Designing a minibinder against a Pseudomonas glycosyl transferase

The target was a glycosyl transferase family protein from Pseudomonas, possibly a single domain of it, with this sequence: MGGRGGTSHRGDLELIADVVRELADEVEWVFFGMCPDLLKPYIHEFHPGVSLKTYPAKLASLNLDLALAPLEFHIFNDCKSNLRLLEYGACGYPVICSDTEAYRGHLPATRVYTNSSEEWLQAIRMHLSDPNASYRMGDELRETVLRDFMLRGENLQYWANGWLPD

Its binding site was a largely nonpolar surface of helices and loops. The starting binder had 66 residues: MKLSDEEIEDVIGKLKDIPEDEKELIFRLLKYFNEKFKIEFGKLSSDIIFVRVSNEDQEFVFLLII

Predicted complex (target, then binder):
Amino acid sequence: MGGRGGTSHRGDLELIADVVRELADEVEWVFFGMCPDLLKPYIHEFHPGVSLKTYPAKLASLNLDLALAPLEFHIFNDCKSNLRLLEYGACGYPVICSDTEAYRGHLPATRVYTNSSEEWLQAIRMHLSDPNASYRMGDELRETVLRDFMLRGENLQYWANGWLPD
Amino acid sequence: MKLSDEEIEDVIGKLKDIPEDEKELIFRLLKYFNEKFKIEFGKLSSDIIFVRVSNEDQEFVFLLII
Repeated sequence: MGGRGGTSHRGDLELIADVVRELADEVEWVFFGMCPDLLKPYIHEFHPGVSLKTYPAKLASLNLDLALAPLEFHIFNDCKSNLRLLEYGACGYPVICSDTEAYRGHLPATRVYTNSSEEWLQAIRMHLSDPNASYRMGDELRETVLRDFMLRGENLQYWANGWLPD
Repeated sequence: MKLSDEEIEDVIGKLKDIPEDEKELIFRLLKYFNEKFKIEFGKLSSDIIFVRVSNEDQEFVFLLII
């Protein structure tokens, strides 16, 4: 078994359905929040959704080796935030995500550009083939998230200057 | 459902190694966001809280160290 891969209930899970089935004997699939019925025979763990208050701690407790953030290329999705990358990153998980407007930026993550099953498989197999490089990407993502999204110092001043009236 | 000043103050009181002027600034920022957005706190660990800020149009997240 190559490691623990997982996704949370905020992804477009149909994008990776064929990938989940194909890798079921190689990856321990962990689904948190939602799992389509057609995928239930192929996953190893399902965790029901929890309150937003407890969600970050629950996500961290899953101990993933790789976190997936599939998102369909669609105008509604382009308006979404990068919240999932921040959540995965704060947990220290390496991430594969769709290259949508919401996820584009400086956050270290492996990006897929077509959302094809072939591309998702290639990205996942790349991470499985070199686990130490994958873990380092997770560490780099965590460091970036903690540096750039913490409300203190210059970052706090930046947000305060942008939002608070004089 | 807006947060009370007490709920915001409780979170501010947990902040670790943060100067008082920065605590005051964080308090002002969260109060301002509370007027225009929904604010939700989520605990990641004993040390880290997520602050999720959202409305119909926007969503963003900050982290706080406790």

The binder's second helix lay against the target's Leu156, Trp159, Trp163 and Leu164. Its three strands covered the area around the target's Pro56, Leu83 and Ala90, and the third paired with the target's backbone at Phe149 and Leu151. All structures and binding effects described here were computed, and none was measured in a laboratory.

The first variant had glutamate in place of the binder's Phe33, which rested on the target's Trp163, and arginine in place of Glu59, which hydrogen-bonded to the target's Ser81. It ranked worse than the start. Glu33 still met Trp163, but Arg59 only grazed the target. Either a charge against the indole ring or the missing bond could have been responsible.

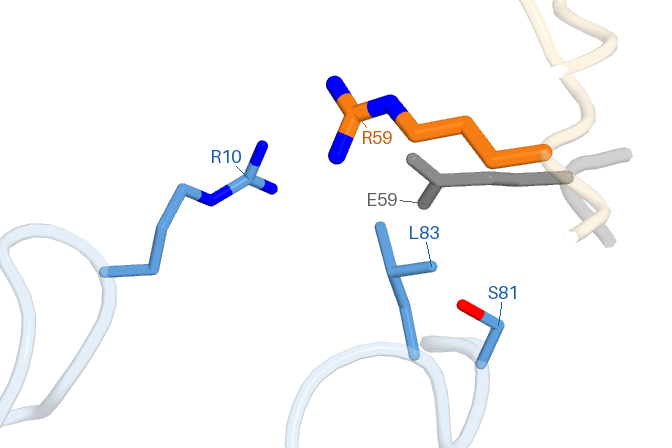
Arginine in place of Glu59 near the target's Ser81 and Leu83, with the old side chain gray, the new one orange and target residues blue. Dashes in these pictures mark polar contacts in a single prediction; some don't hold up in repeat predictions, and the text doesn't count them.

Methionines next replaced Leu25 and Leu29 in the binder's helix. The first leucine touched the target's Leu156 and Ala160, the second its Leu151, Trp159 and Leu164. Predicted binding diminished sharply. The methionines kept all these partners and added others, so the contacts did not explain the loss, though ordering two flexible side chains may have been costly.

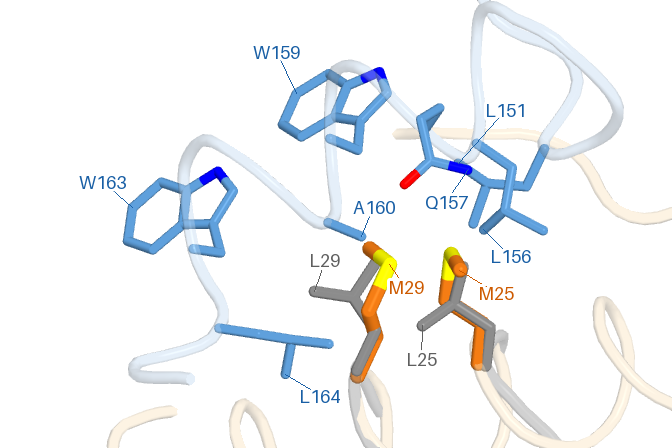
Methionines in place of Leu25 and Leu29, with the target's Leu156, Trp159, Ala160 and Leu164.

Proline was tried in place of Arg52, which lay on the target's Leu52 and Leu83, along with tyrosine in place of Leu63, which touched the target's Val145, Leu146, Phe149 and Met150. The pair ranked worse. Tyr63 added a hydrogen bond to the target's Leu86 backbone, but Pro52 made almost no contact. Proline lacks a backbone NH and may also have unsettled its strand.

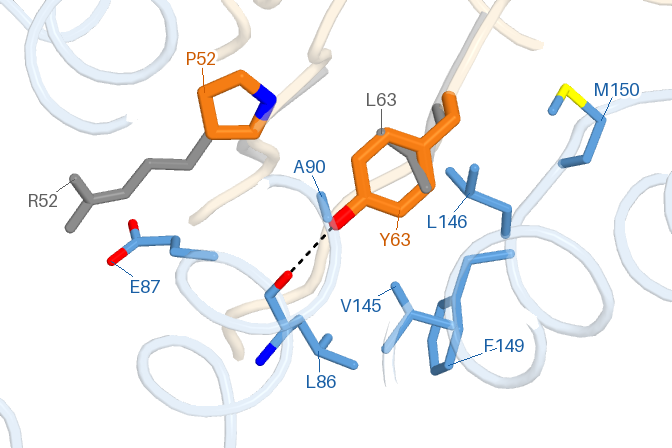
Tyrosine in place of Leu63 and proline in place of Arg52, with the target's Leu86, Val145 and Phe149.

Another variant combined isoleucine in place of Leu29, in the helix, with tyrosine in place of Leu44, a first-strand residue resting on the target's Pro56 and Ala90. It ranked far worse. Tyr44 hydrogen-bonded to the target's backbone at Ala90 and Cys91, while Ile29 traded the target's Leu151 for Ala160. The ring may have been too bulky, or the β-branched isoleucine ill suited to the helix.

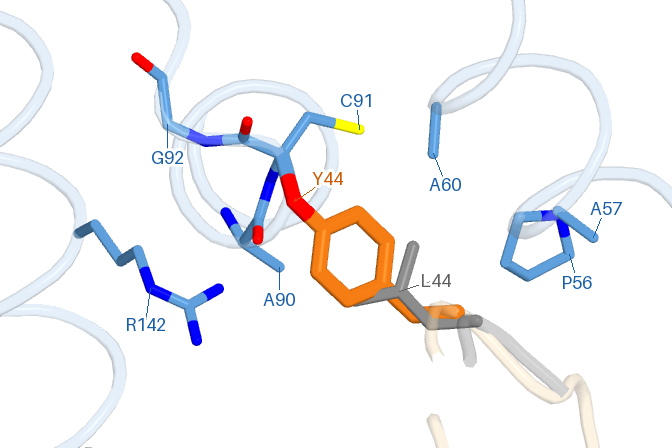
Tyrosine in place of Leu44, with the target's Pro56, Ala90 and Cys91.

Tyrosine alone was then put in place of Arg52, the second-strand residue lying on the target's Leu52 and Leu83. This was predicted to boost binding, and the variant became the best design so far. Tyr52 kept both leucine contacts, reached the target's Pro56 and hydrogen-bonded to its Glu87. A ring with a polar tip probably suited this nonpolar patch with an acid at its edge.

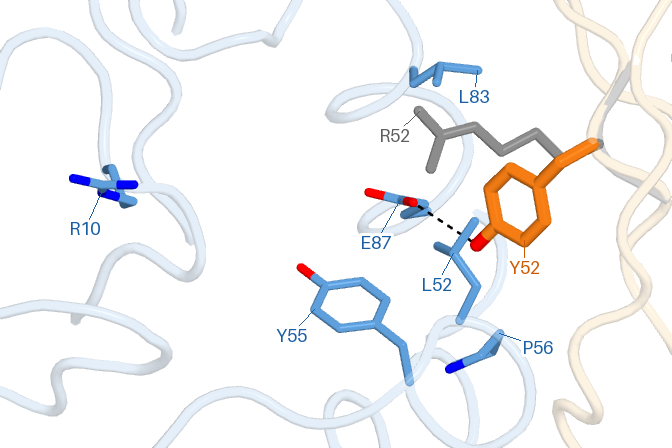
Tyrosine in place of Arg52, with the target's Leu52, Pro56, Leu83 and Glu87.

On this new background, arginine replaced Glu22, which touched the target's Leu156 and hydrogen-bonded to its Gly153 backbone, and proline replaced Leu29 beside the target's Trp159. The variant ranked worse. Arg22 kept the bond but lost Leu156, and Pro29 no longer reached the target's Leu151. Proline may have distorted the helix, though the charge reversal could also have mattered.

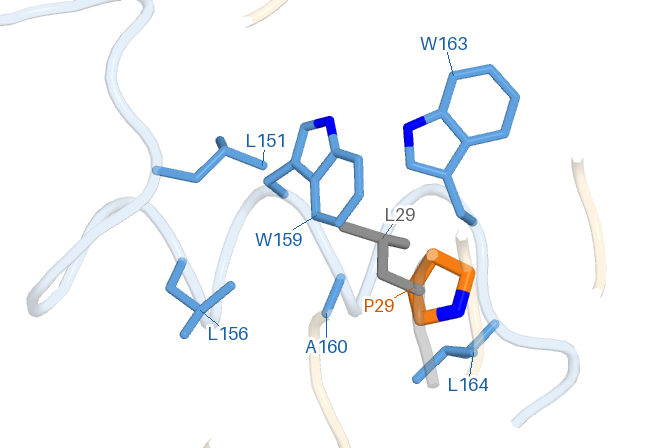
Proline in place of Leu29, with the target's Leu151, Trp159 and Leu164.

Aspartate in place of Ser54, which had no lasting target contact, was paired with glutamine in place of Glu59, which by now only brushed the target's Ser81 and Leu83. The ranking hardly moved. Asp54 stayed clear of the target, while Gln59 touched Leu83 and formed a backbone hydrogen bond with Ser81. Both positions seemed peripheral.

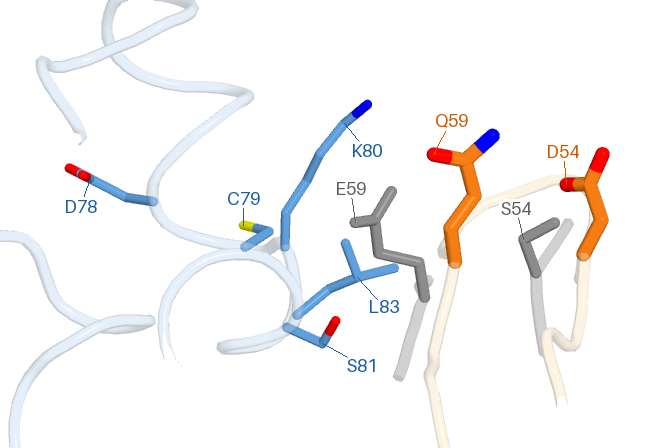
Glutamine in place of Glu59 and aspartate in place of Ser54, with the target's Ser81 and Leu83.

The binder's Gly42 made only glancing contact with the target's Leu52, Lys53 and Pro56. Alanine in its place left predicted binding essentially unchanged. The methyl group settled against Lys53 and Pro56, but the binder's Lys43 lost its backbone hydrogen bonds to the target's Lys53 and Ala57. The gain and loss may have cancelled.

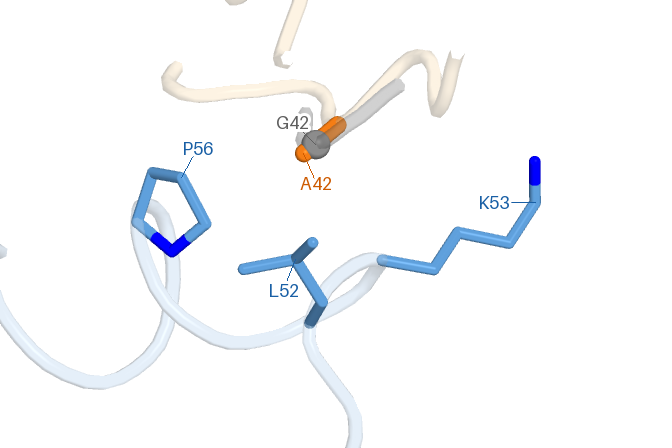
Alanine in place of Gly42, with the target's Leu52, Lys53 and Pro56.

Proline was then tested in place of Lys43, whose backbone bonded to the target's Lys53 and Ala57. It ranked level with the best design so far. Pro43 made neither bond and scarcely met the target, which suggested that these bonds contributed little.

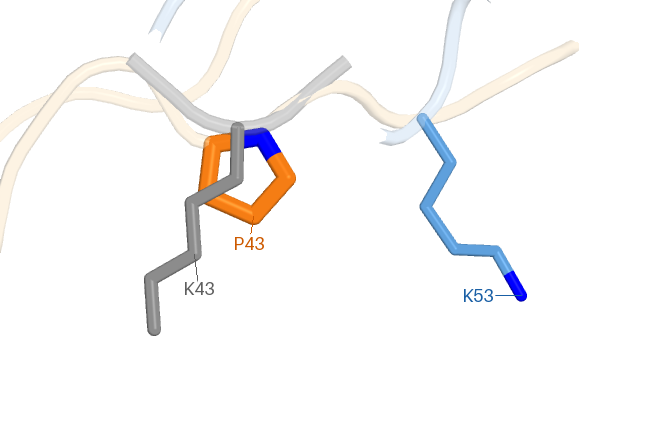
Proline in place of Lys43, with the target's Lys53.

Phenylalanine in place of Leu44, over the target's Pro56 and Ala90, came with aspartate in place of Tyr52, the partner of the target's Glu87. Together they were predicted to diminish binding greatly. Phe44 additionally reached the target's Ala60 and Cys91, but Asp52 kept only a faint contact with its Leu83. Losing the tyrosine and putting an acid near Glu87 was a likely cause, although Phe44 may have shared the blame.

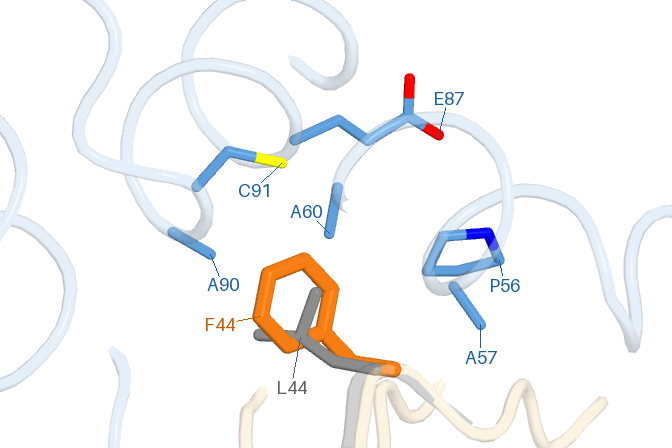
Phenylalanine in place of Leu44, with the target's Pro56, Ala60, Ala90 and Cys91.

A single substitution put isoleucine in place of Tyr52, which spanned the target's Leu52, Pro56, Leu83 and Glu87. It ranked worse. Ile52 held the two leucines but reached neither Pro56 nor Glu87, so nonpolar character alone was apparently insufficient.

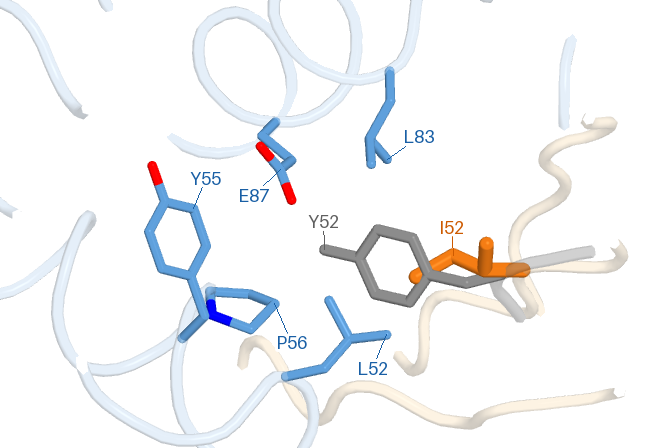
Isoleucine in place of Tyr52, with the target's Leu52, Pro56, Leu83 and Glu87.

Leucine was also tried in place of Tyr52, over the same four target residues. Predicted binding fell steeply. Of those four, only Leu83 remained in contact. Leucine may have fared below isoleucine because it covered less of the patch and is less inclined to form a strand.

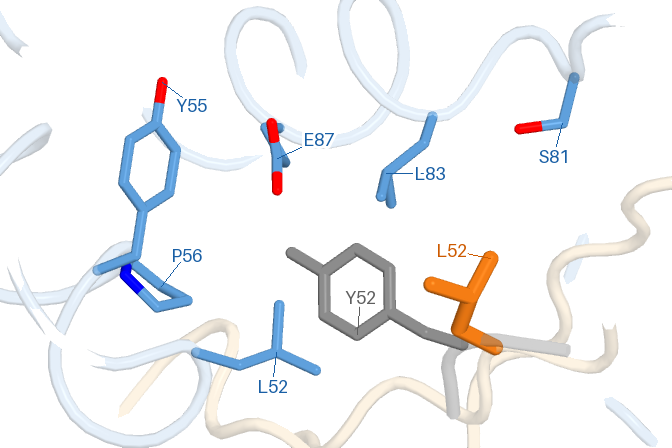
Leucine in place of Tyr52, with the target's Leu52, Pro56, Leu83 and Glu87.

The binder's nearby Phe50 lay across the target's Pro56, Leu86, Glu87 and Ala90. With isoleucine in its place, the design ranked about the same. Ile50 retained only Pro56, so this ring seemed far more dispensable than that of Tyr52.

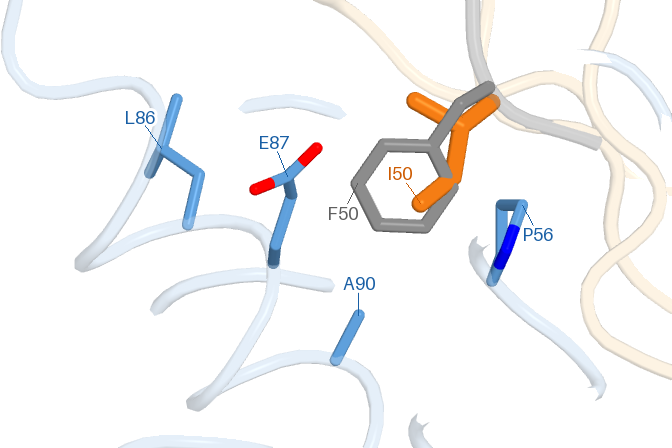
Isoleucine in place of Phe50, with the target's Pro56, Leu86, Glu87 and Ala90.

Valine replaced Ile18, a loop residue against the target's Arg152, while isoleucine replaced Leu25, which touched the target's Leu156 and Ala160. No clear change in binding was predicted. Val18 kept its contact, Ile25 lost Ala160, and the binder's Glu22 gained a salt bridge to Arg152. These conservative changes were probably too small to matter.

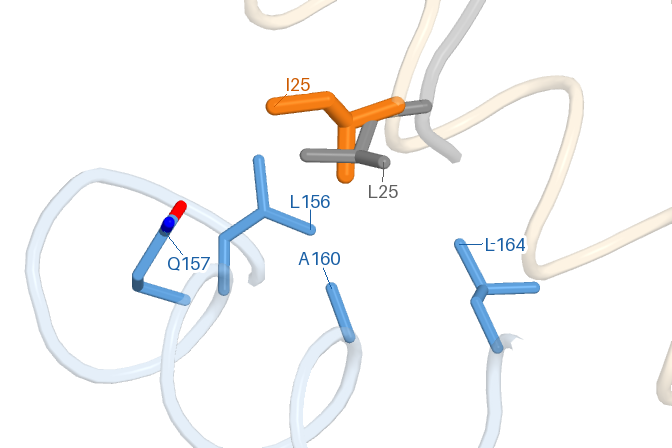
Isoleucine in place of Leu25, with the target's Leu156 and Ala160.

Glutamate in place of Ile26, which touched the target's Leu156, was combined with isoleucine in place of Leu63, then against the target's Val145, Phe149 and Met150. The variant ranked much as before. Glu26 still met Leu156, and Ile63 lay on the target's Leu146 and Phe149. Its backbone bonds to Phe149 and Leu151 survived, which may have made the side-chain shift tolerable.

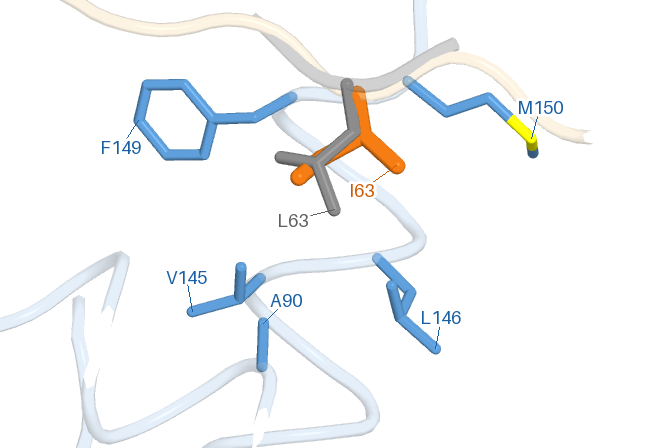
Isoleucine in place of Leu63, with the target's Val145, Leu146, Phe149 and Met150.

Leucine then replaced Phe33, on the target's Trp163, and glutamate replaced Phe62, on the target's Leu151 and Trp159. Predicted binding held steady. Leu33 stayed on Trp163, while Glu62 kept only Trp159. The contacts offered no clear reason why removing two rings cost so little.

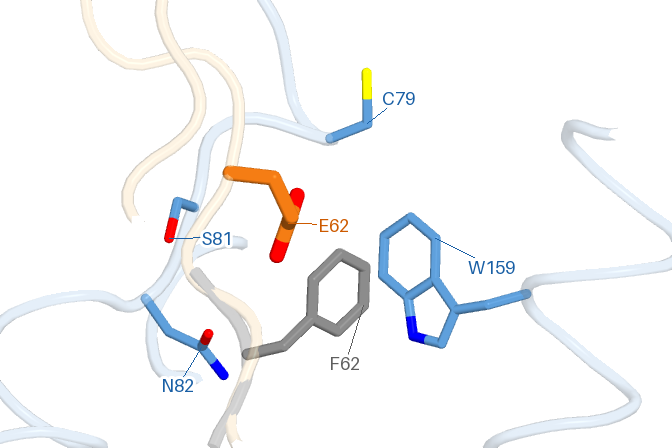
Glutamate in place of Phe62 near the target's Ser81 and Trp159, with the old binder laid onto the new pose.

Histidine was placed at the binder's Gly42, which skimmed the target's Leu52, Lys53 and Pro56. This variant ranked far worse. His42 touched all three and hydrogen-bonded to the backbone of the first two, but the binder's Glu40 lost its contact with Leu52, and Lys43 lost its backbone bonds. Since alanine had broken those bonds without harm, crowding by the ring was the likelier cause.

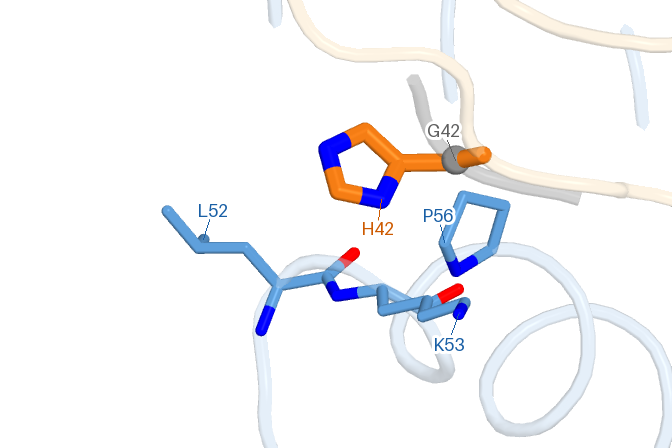
Histidine in place of Gly42, with the target's Leu52, Lys53 and Pro56.

Serine in place of the same glycine was paired with leucine in place of Ile65, which rested on the target's Met150. The ranking was about unchanged. Ser42 hydrogen-bonded to the target's Leu52 backbone and touched its Lys53 and Pro56, while Leu65 kept Met150. Position 42 appeared to have room for a small side chain.

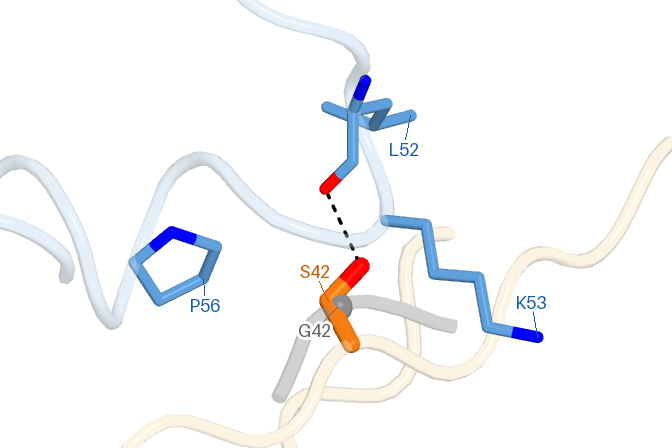
Serine in place of Gly42, with the target's Leu52, Lys53 and Pro56.

Valine in place of Ile18, beside the target's Arg152, was tried again, now with tryptophan in place of Phe33, which lay on the target's Trp163. The variant ranked better and was kept. Trp33 reached the target's Leu151 as well as Trp163, the binder's Leu29 shifted toward Ala160 and Trp163, and Glu22 again formed a salt bridge with Arg152. The larger ring may have filled this surface more fully. Val18 had appeared in a neutral variant, which pointed to Trp33, but neither substitution was tested alone.

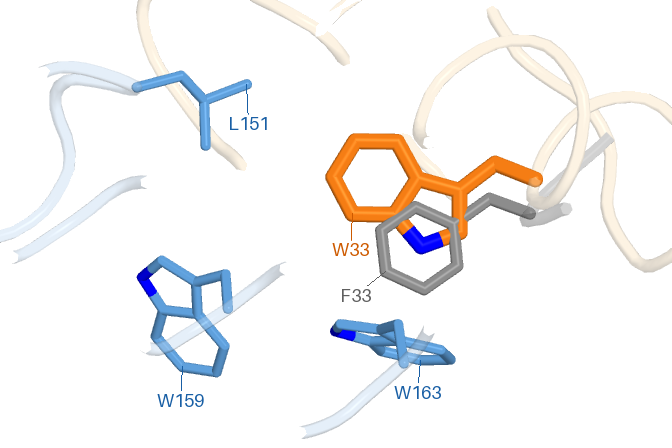
Tryptophan in place of Phe33, with the target's Leu151, Trp159 and Trp163.

The best design overall thus carried Val18, Trp33 and Tyr52. It ranked far better than the start, and its interface was predicted with confidence: MKLSDEEIEDVIGKLKDVPEDEKELIFRLLKYWNEKFKIEFGKLSSDIIFVYVSNEDQEFVFLLII

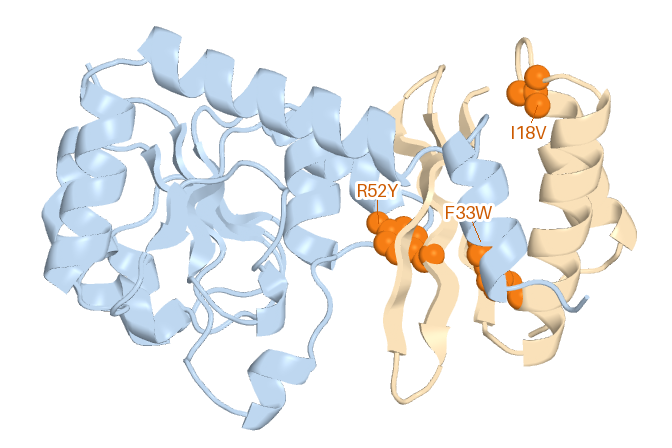
The final complex, with the target pale blue, the binder pale orange and the side chains that differ from the start as orange spheres.

The predictions favored, most clearly, tyrosine at binder position 52, covering the target's Leu52, Pro56 and Leu83 and bonding to its Glu87. They also favored a nonpolar helix face along the target's Leu156, Ala160, Trp163 and Leu164, with leucines at 25 and 29 and probably tryptophan at 33. The third strand stayed paired with the target's Phe149 and Leu151, with leucine or isoleucine at 63. Binder positions 43, 50 and 54 were tolerant of the substitutions tried.

The choices to avoid were aliphatic replacements for Tyr52 and a bulky residue at 42, where glycine, alanine and serine all served. Rings at 44, replacements for Leu29 and prolines at 29 or 52 were also suspect, though each was tested only alongside another substitution. Extra contacts alone did not reliably boost predicted binding, and side chains seemed to help only when their size and chemistry matched the surface beneath them.